The target is the bacterial mRNA interferase HicA: MTELPQANGREVIRALEKAEFFVKRHRGSHAVVVHKHDLMRRAIVPVHGSKDVKPGTLRAILRGAHLTVKEFKELLR

The starting binder is a nanobody, numbered sequentially along its chain: QLQLVESGGGLVQAGGSMRLSCAASRNIDDFITGWHRQAPGKQRELVAKIDDDGTYYADSVKGRFTISRDNTKNTVYLQMNSLKVEDTAVYYCAALDEDTLDLYWGQGTQVTVSS

The two are predicted to dock like this:
């Protein structure tokens, strides 16, 4: 069973960038990230310093990005 | 709400050209706009996109297809040259709202390339 990792917003964005997402724009403390090759893959990532993204928010980010928890954990390394 | 209406599809011989149009119901300046296509039995794939920051093309169409946008007409175009049989698909206009992440689709237009 793959457990959801802890990650702050910058770590989430870095992982998404490894998966060919990019930050399209920032809205205050949130980053809008979009996949370079698939407009259906996108998410909004809260960035609050070193604070971890809440688990429910992280699950929603992964769902919008079409990433499994396993894939995401590999990208965090 | 945003409505997208494609036009310009049809039958064309390999090596031929075709221009697709996508008319939006309102201003698209703050949208990432583009074209996806879906061939029978395959997943929908991005063909080209355009926004204020630039353009992108899938490797399979680089050098043959050109995307452009006329913001005064709220219209996105796809010029398709040197068409191949493997370009046969339903082509969908798409617009992604950069603020809300709402994704809008047109109805699709069939492009058929015969050898």
């Amino acid at each position: 069973m793959t457990e959801l990792p802890q990650a702050n917003g910058r770590e989430v964005i870095r992982a998404l960038e490894k998966a060919e997402f990019f930050v399209k724009r920032h809205r205050g403390s949130h980053a809008v990230v979009v996949h370079k090759h698939d407009l259906m893959r996108r998410a909004i990532v809260p960035v609050h310093g070193s604070k971890d993204v809440k688990p429910g928010t992280l699950r929603a980010i992964l769902r919008g990005a079409h990433l499994t928890v396993k894939e995401f954990k590999e990208l965090l390394r | 709400q945003l409505q997208l209406v494609e036009s310009g599809g049809g039958l064309v011989q390999a090596g031929g050209s075709m221009r697709l149009s996508c008319a939006a119901s309102r201003n698209i300046d703050d949208f990432i706009t583009g074209w996806h296509r879906q061939a029978p039995g395959k997943q929908r794939e991005l063909v080209a996109k355009i926004d204020d920051d630039g353009t992108y093309y899938a490797d399979s169409v680089k050098g043959r297809f050109t995307i452009s946008r006329d913001n005064t007409k709220n219209t996105v175009y796809l010029q398709m040259n040197s068409l191949k049989v493997e370009d046969t698909a339903v082509y969908y206009c798409a617009a992604l709202d950069e603020d809300t992440l709402d994704l809008y689709w047109g109805q699709g237009t069939q492009v058929t390339v015969s050898s």

All structures and binding changes here are computed predictions, and none was measured in the lab.

In what direction, if any, would Ile32Leu, in the binder's CDR1, move binding to HicA?

Result: Downward, by prediction. Ile32 rests against target Lys24, Val34 and Leu39, whereas the leucine variant cannot be placed on HicA with confidence. The two side chains are equal in size but branch at different carbons, so shape probably matters here. The starting nanobody remains our working design, the best so far.

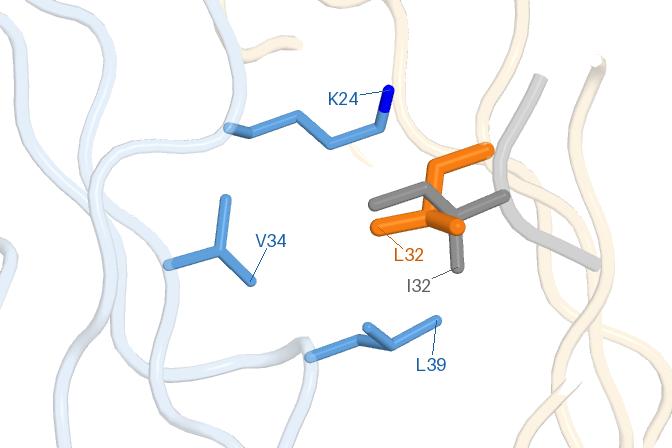
Ile32Leu, with the old side chain in gray, the new one in orange, and target Lys24, Val34 and Leu39 in blue. These views use one predicted model apiece and draw its polar contacts as dashes; a bond that most other predictions lack is treated as absent in the text.

Does the Leu101Ile variant, changed in CDR3, gain or lose affinity for the target?

Result: It gains predicted affinity. Like leucine, isoleucine makes a backbone hydrogen bond to target Arg42 and packs against Arg42, Ala43 and Ile44. Contact with target Val32 goes, and elsewhere binder Asp30 gains a salt bridge to target Arg25. Isoleucine branches close to the backbone and favors an extended conformation, which may suit a residue lying along a target strand. Leu101Ile joins the working design.

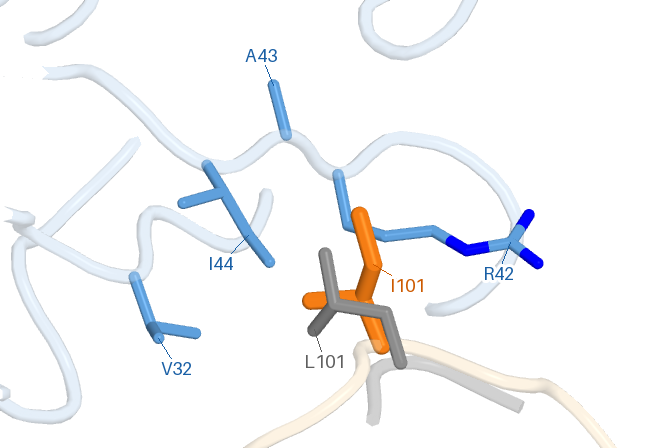
Leu101Ile beside target Val32, Arg42, Ala43 and Ile44.

Would Ile28Thr, in CDR1, disrupt binding?

Result: No, modelled binding looks undisturbed. Neither isoleucine nor the smaller, more polar threonine keeps up any contact with HicA, which probably explains the indifference. The working design retains Ile28.

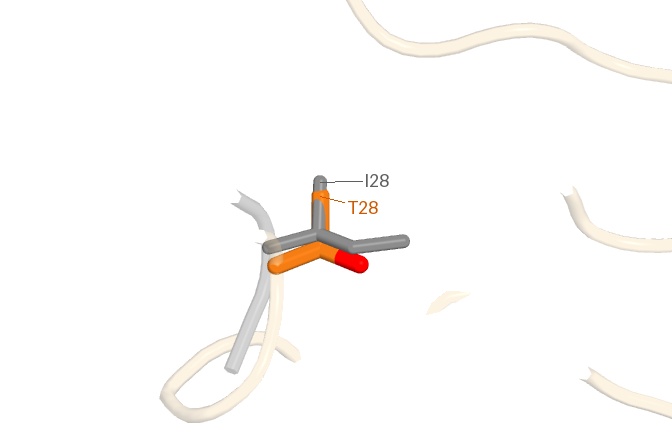
Ile28Thr, with no target residue near enough to draw.

What does Asp102Trp, in CDR3, do to the strength of the complex?

Result: It is predicted to weaken it. Aspartate only grazes target Arg42, and tryptophan does no more, so the contacts do not explain the loss. Removing a negative charge near an arginine is one possible cause. Asp102 stays.

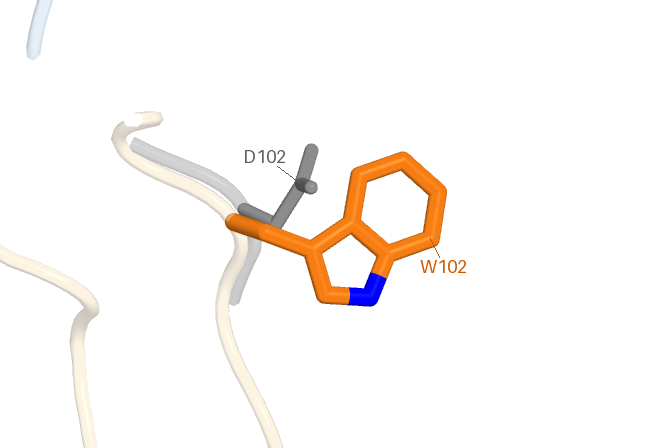
Asp102Trp, with no target residue within drawing range.

How, does Glu98Gln in CDR3 change binding?

Result: It leaves predicted binding about as it is. Glu98 lies against target Lys24 and Arg25 and forms salt bridges with them. Glutamine, similar in shape but neutral, keeps the packing without the bridges. They apparently add little net benefit, perhaps because charged groups must shed water to pair. The working design keeps Glu98.

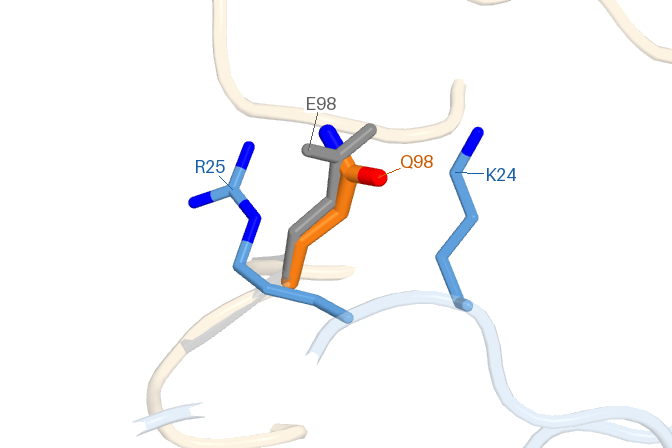
Glu98Gln next to target Lys24 and Arg25.

True or false: compared with the working design, Leu96Lys in CDR3 changes binding very little?

Result: False; computed binding deteriorates sharply. Leu96 sits against Val34 and Arg42 on the target's strands, and with lysine no reliable arrangement of the complex emerges. A positive charge is likely unwelcome between a nonpolar valine and an arginine of like charge. Leu96 stays.

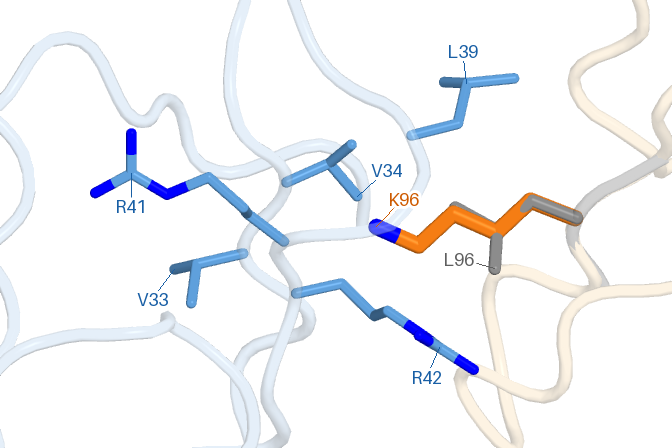
Leu96Lys, overlaid on the earlier design's pose, with target Val33, Val34, Leu39, Arg41 and Arg42.

Which way, if at all, would Ile101Met in CDR3 move binding?

Result: Steeply downward, in the prediction. Isoleucine lies along target Arg42, Ala43 and Ile44, with its backbone hydrogen bond to Arg42, but methionine leaves the binder's placement uncertain. Being nonpolar seems insufficient here, and a long, flexible chain may fit less well than a compact, branched one. Ile101 is retained.

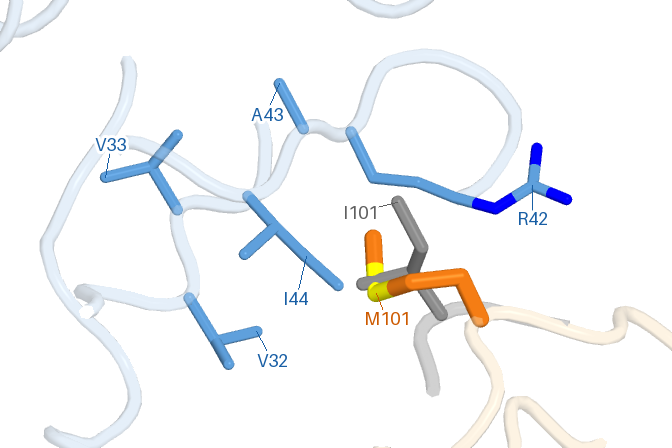
Ile101Met among target Val32, Val33, Arg42, Ala43 and Ile44.

Does the CDR1 variant Ile32Val gain or lose affinity?

Result: It loses a great deal of predicted affinity. Valine still meets target Leu39 but no longer reaches Lys24 or Val34. It has isoleucine's branching with one carbon fewer, which suggests that this site needs reach as well as shape. The working design keeps Ile32.

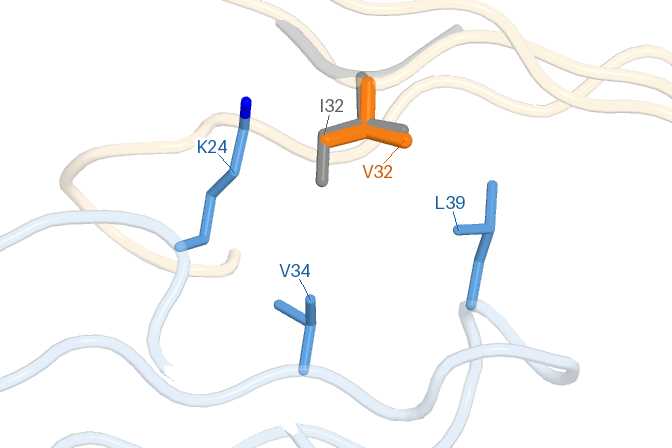
Ile32Val with target Lys24, Val34 and Leu39.

Would Leu103Met, in CDR3, disrupt binding?

Result: Yes, binding is predicted to suffer. Leu103 nestles against target Leu39 and Met40, in a loop, and Arg42, in the following strand. Methionine merely brushes the same residues, so leucine's branched end probably fills this space better. Leu103 stays.

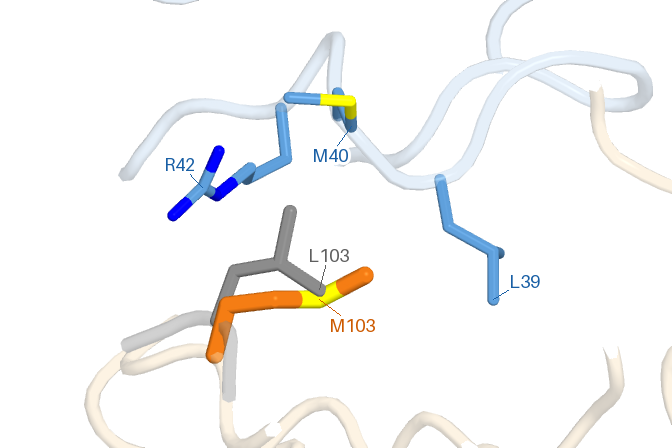
Leu103Met beside target Leu39, Met40 and Arg42.

What does Thr100Arg, in CDR3, do to the strength of the complex?

Result: It greatly weakens the modelled complex. Threonine lightly touches target Ile44, while arginine finds no lasting partner. Farther away, binder Asp30 loses its salt bridge to target Arg25, and binder Ile32 loses contact with target Val34. A bulky positive residue near this arginine-rich surface may shift the whole binder. Thr100 is kept.

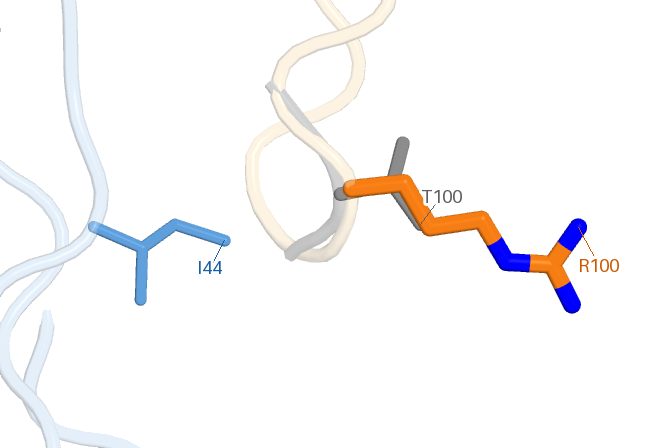
Thr100Arg near target Ile44.

Briefly, how does Ile101Phe in CDR3 change binding?

Result: It severely erodes predicted binding. Where isoleucine fits along target Arg42 to Ile44, the phenylalanine design yields no trustworthy bound structure. Its rigid ring may be too bulky to let the backbone hydrogen bond to Arg42 form. Ile101 remains.

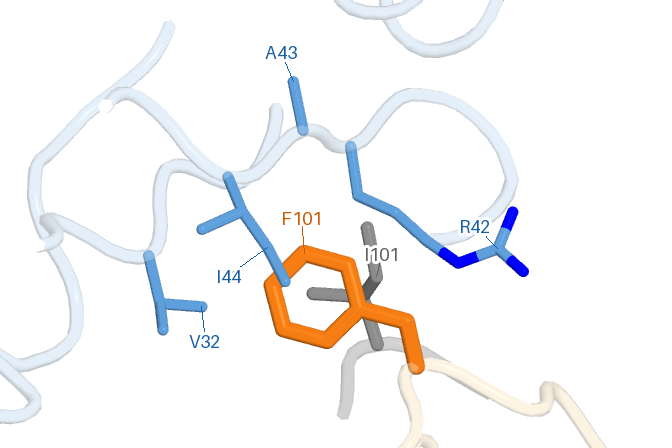
Ile101Phe with target Val32, Arg42, Ala43 and Ile44.

True or false: compared with the working design, Tyr56Phe in CDR2 changes binding very little?

Result: True, as computed. Tyr56 leans on target His37 and hydrogen bonds to it. Phenylalanine, lacking the hydroxyl, keeps only the packing, so the hydrogen bond appears dispensable. The mutation is not carried forward.

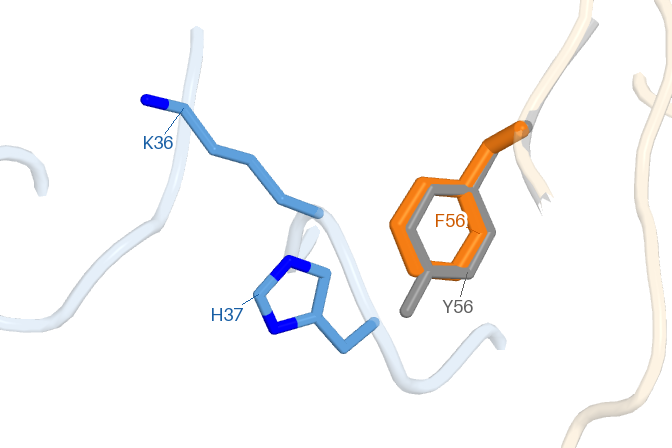
Tyr56Phe beside target Lys36 and His37.

In what direction, if any, would Asp53Trp in CDR2 move binding?

Result: Far downward, by prediction. Asp53 forms a salt bridge with target Lys24, which tryptophan only skims. New packing between binder Asp99 and target Arg27 does not make up the difference. The cause could be lost charge, added bulk or both, since this mutation changes them together. Asp53 stays.

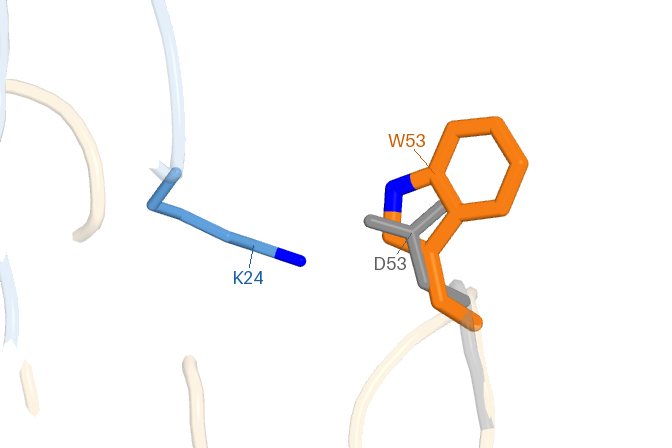
Asp53Trp next to target Lys24.

Does the CDR3 variant Glu98Trp gain or lose affinity?

Result: Neither; expected affinity is about unchanged. Tryptophan still lies against target Lys24 and Arg25, although glutamate's salt bridges vanish, as does the one from binder Asp30 to target Arg25. Together with Glu98Gln, this suggests that position 98 accepts quite different side chains and does not need a charge. The working design retains Glu98.

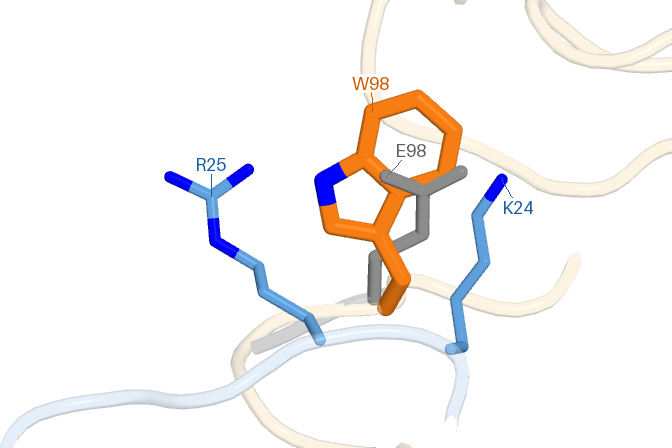
Glu98Trp with target Lys24 and Arg25.

Would Ile32Glu, in CDR1, disrupt binding?

Result: Yes, predicted binding is badly disrupted. Isoleucine's fit against target Lys24, Val34 and Leu39 gives way to a complex with no dependable geometry. Glutamate could in principle pair with the lysine, but burying its charge beside valine and leucine probably costs more than that would return. Ile32 is kept.

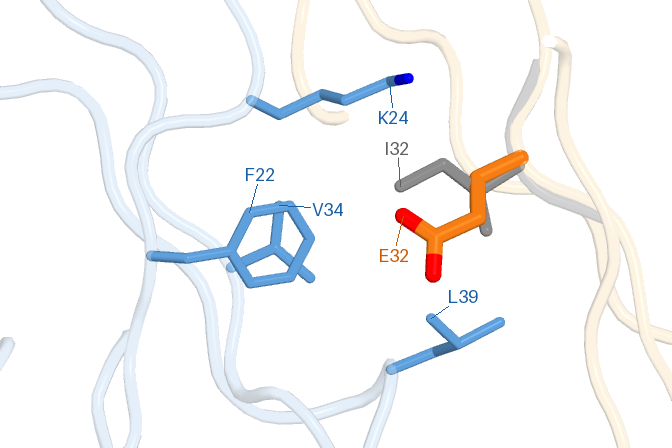
Ile32Glu, overlaid on the earlier design's pose, with target Phe22, Lys24, Val34 and Leu39.

What does Tyr56Gly, in CDR2, do to the strength of the complex?

Result: It is predicted to strengthen it. Glycine gives up tyrosine's packing and hydrogen bond with target His37 and makes no persistent contact of its own. Meanwhile Leu46, in the binder's framework, gains contact with target Leu39. Since removing only the hydroxyl changed little, removing the ring may be what lets this target loop settle against the framework. Tyr56Gly joins the working design.

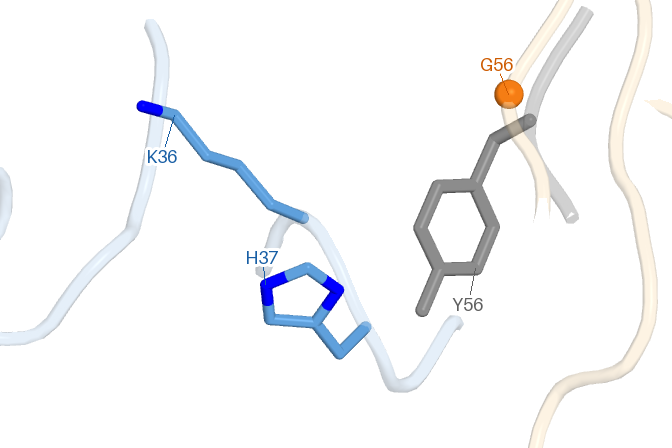
Tyr56Gly near target Lys36 and His37.

How, in short, does Ile101Glu in CDR3 change binding?

Result: It erodes computed binding drastically. Isoleucine offers a nonpolar surface to target Arg42, Ala43 and Ile44, and with glutamate the binder finds no convincing position. Despite the nearby arginine, a charged group probably sits poorly against the target's alanine and isoleucine. Ile101 stays.

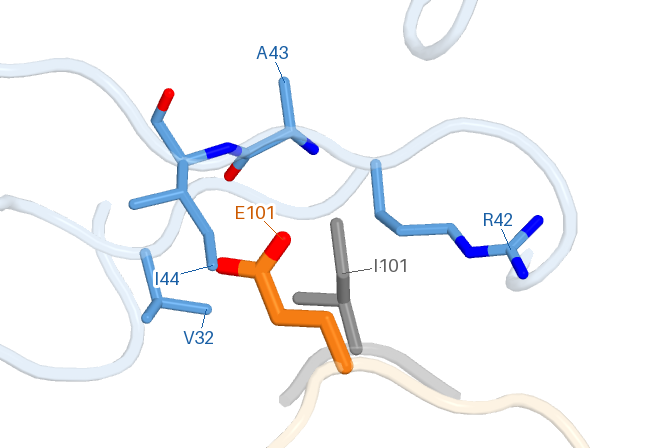
Ile101Glu, overlaid on the earlier design's pose, with target Val32, Arg42, Ala43 and Ile44.

The best design overall is Tyr56Gly + Leu101Ile: QLQLVESGGGLVQAGGSMRLSCAASRNIDDFITGWHRQAPGKQRELVAKIDDDGTGYADSVKGRFTISRDNTKNTVYLQMNSLKVEDTAVYYCAALDEDTIDLYWGQGTQVTVSS

It is predicted to bind far better than the starting nanobody, although confidence in its modelled interface is only moderate.

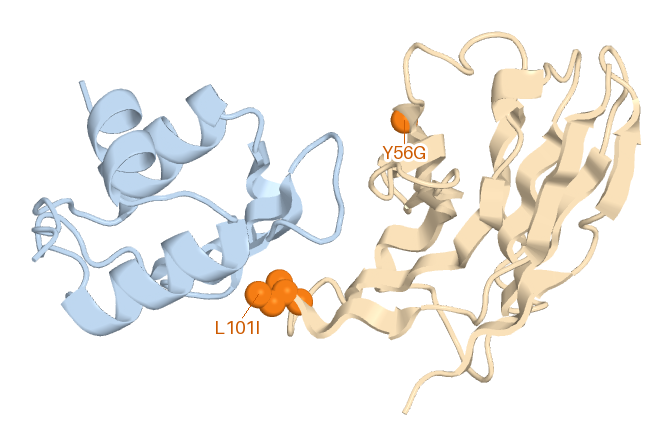
The whole final complex, with HicA in pale blue, the binder in pale orange, and the Tyr56Gly and Leu101Ile sites as orange spheres.

So what does HicA want from a binder? The predictions favor closely fitted, branched, nonpolar side chains over the target patch that includes Val34, Leu39, Met40 and Arg42 to Ile44. On the binder, that means isoleucine at 32 and 101 and leucine at 96 and 103, with a backbone hydrogen bond from position 101 to target Arg42. The binder's framework residues His36, Leu46 and Trp105, which were never varied, cover the target loop from His37 to Met40. Beside that loop, glycine is favored over an aromatic ring at binder position 56.

Around this patch, acidic binder residues meet target Lys24, Arg25 and Arg27. The predictions favor keeping binder Asp53, while the charge at 98 seems optional. Binder Asp30, Asp51 and Asp99 also form salt bridges but were not mutated.

The predictions argue against charges at binder positions 32, 96 and 101, arginine at 100, phenylalanine at 101, and tryptophan at 53 or 102. They also disfavor swaps that look mild, such as leucine or valine at 32 and methionine at 101 or 103, so a side chain on this patch appears to need a matching shape as well as nonpolar chemistry.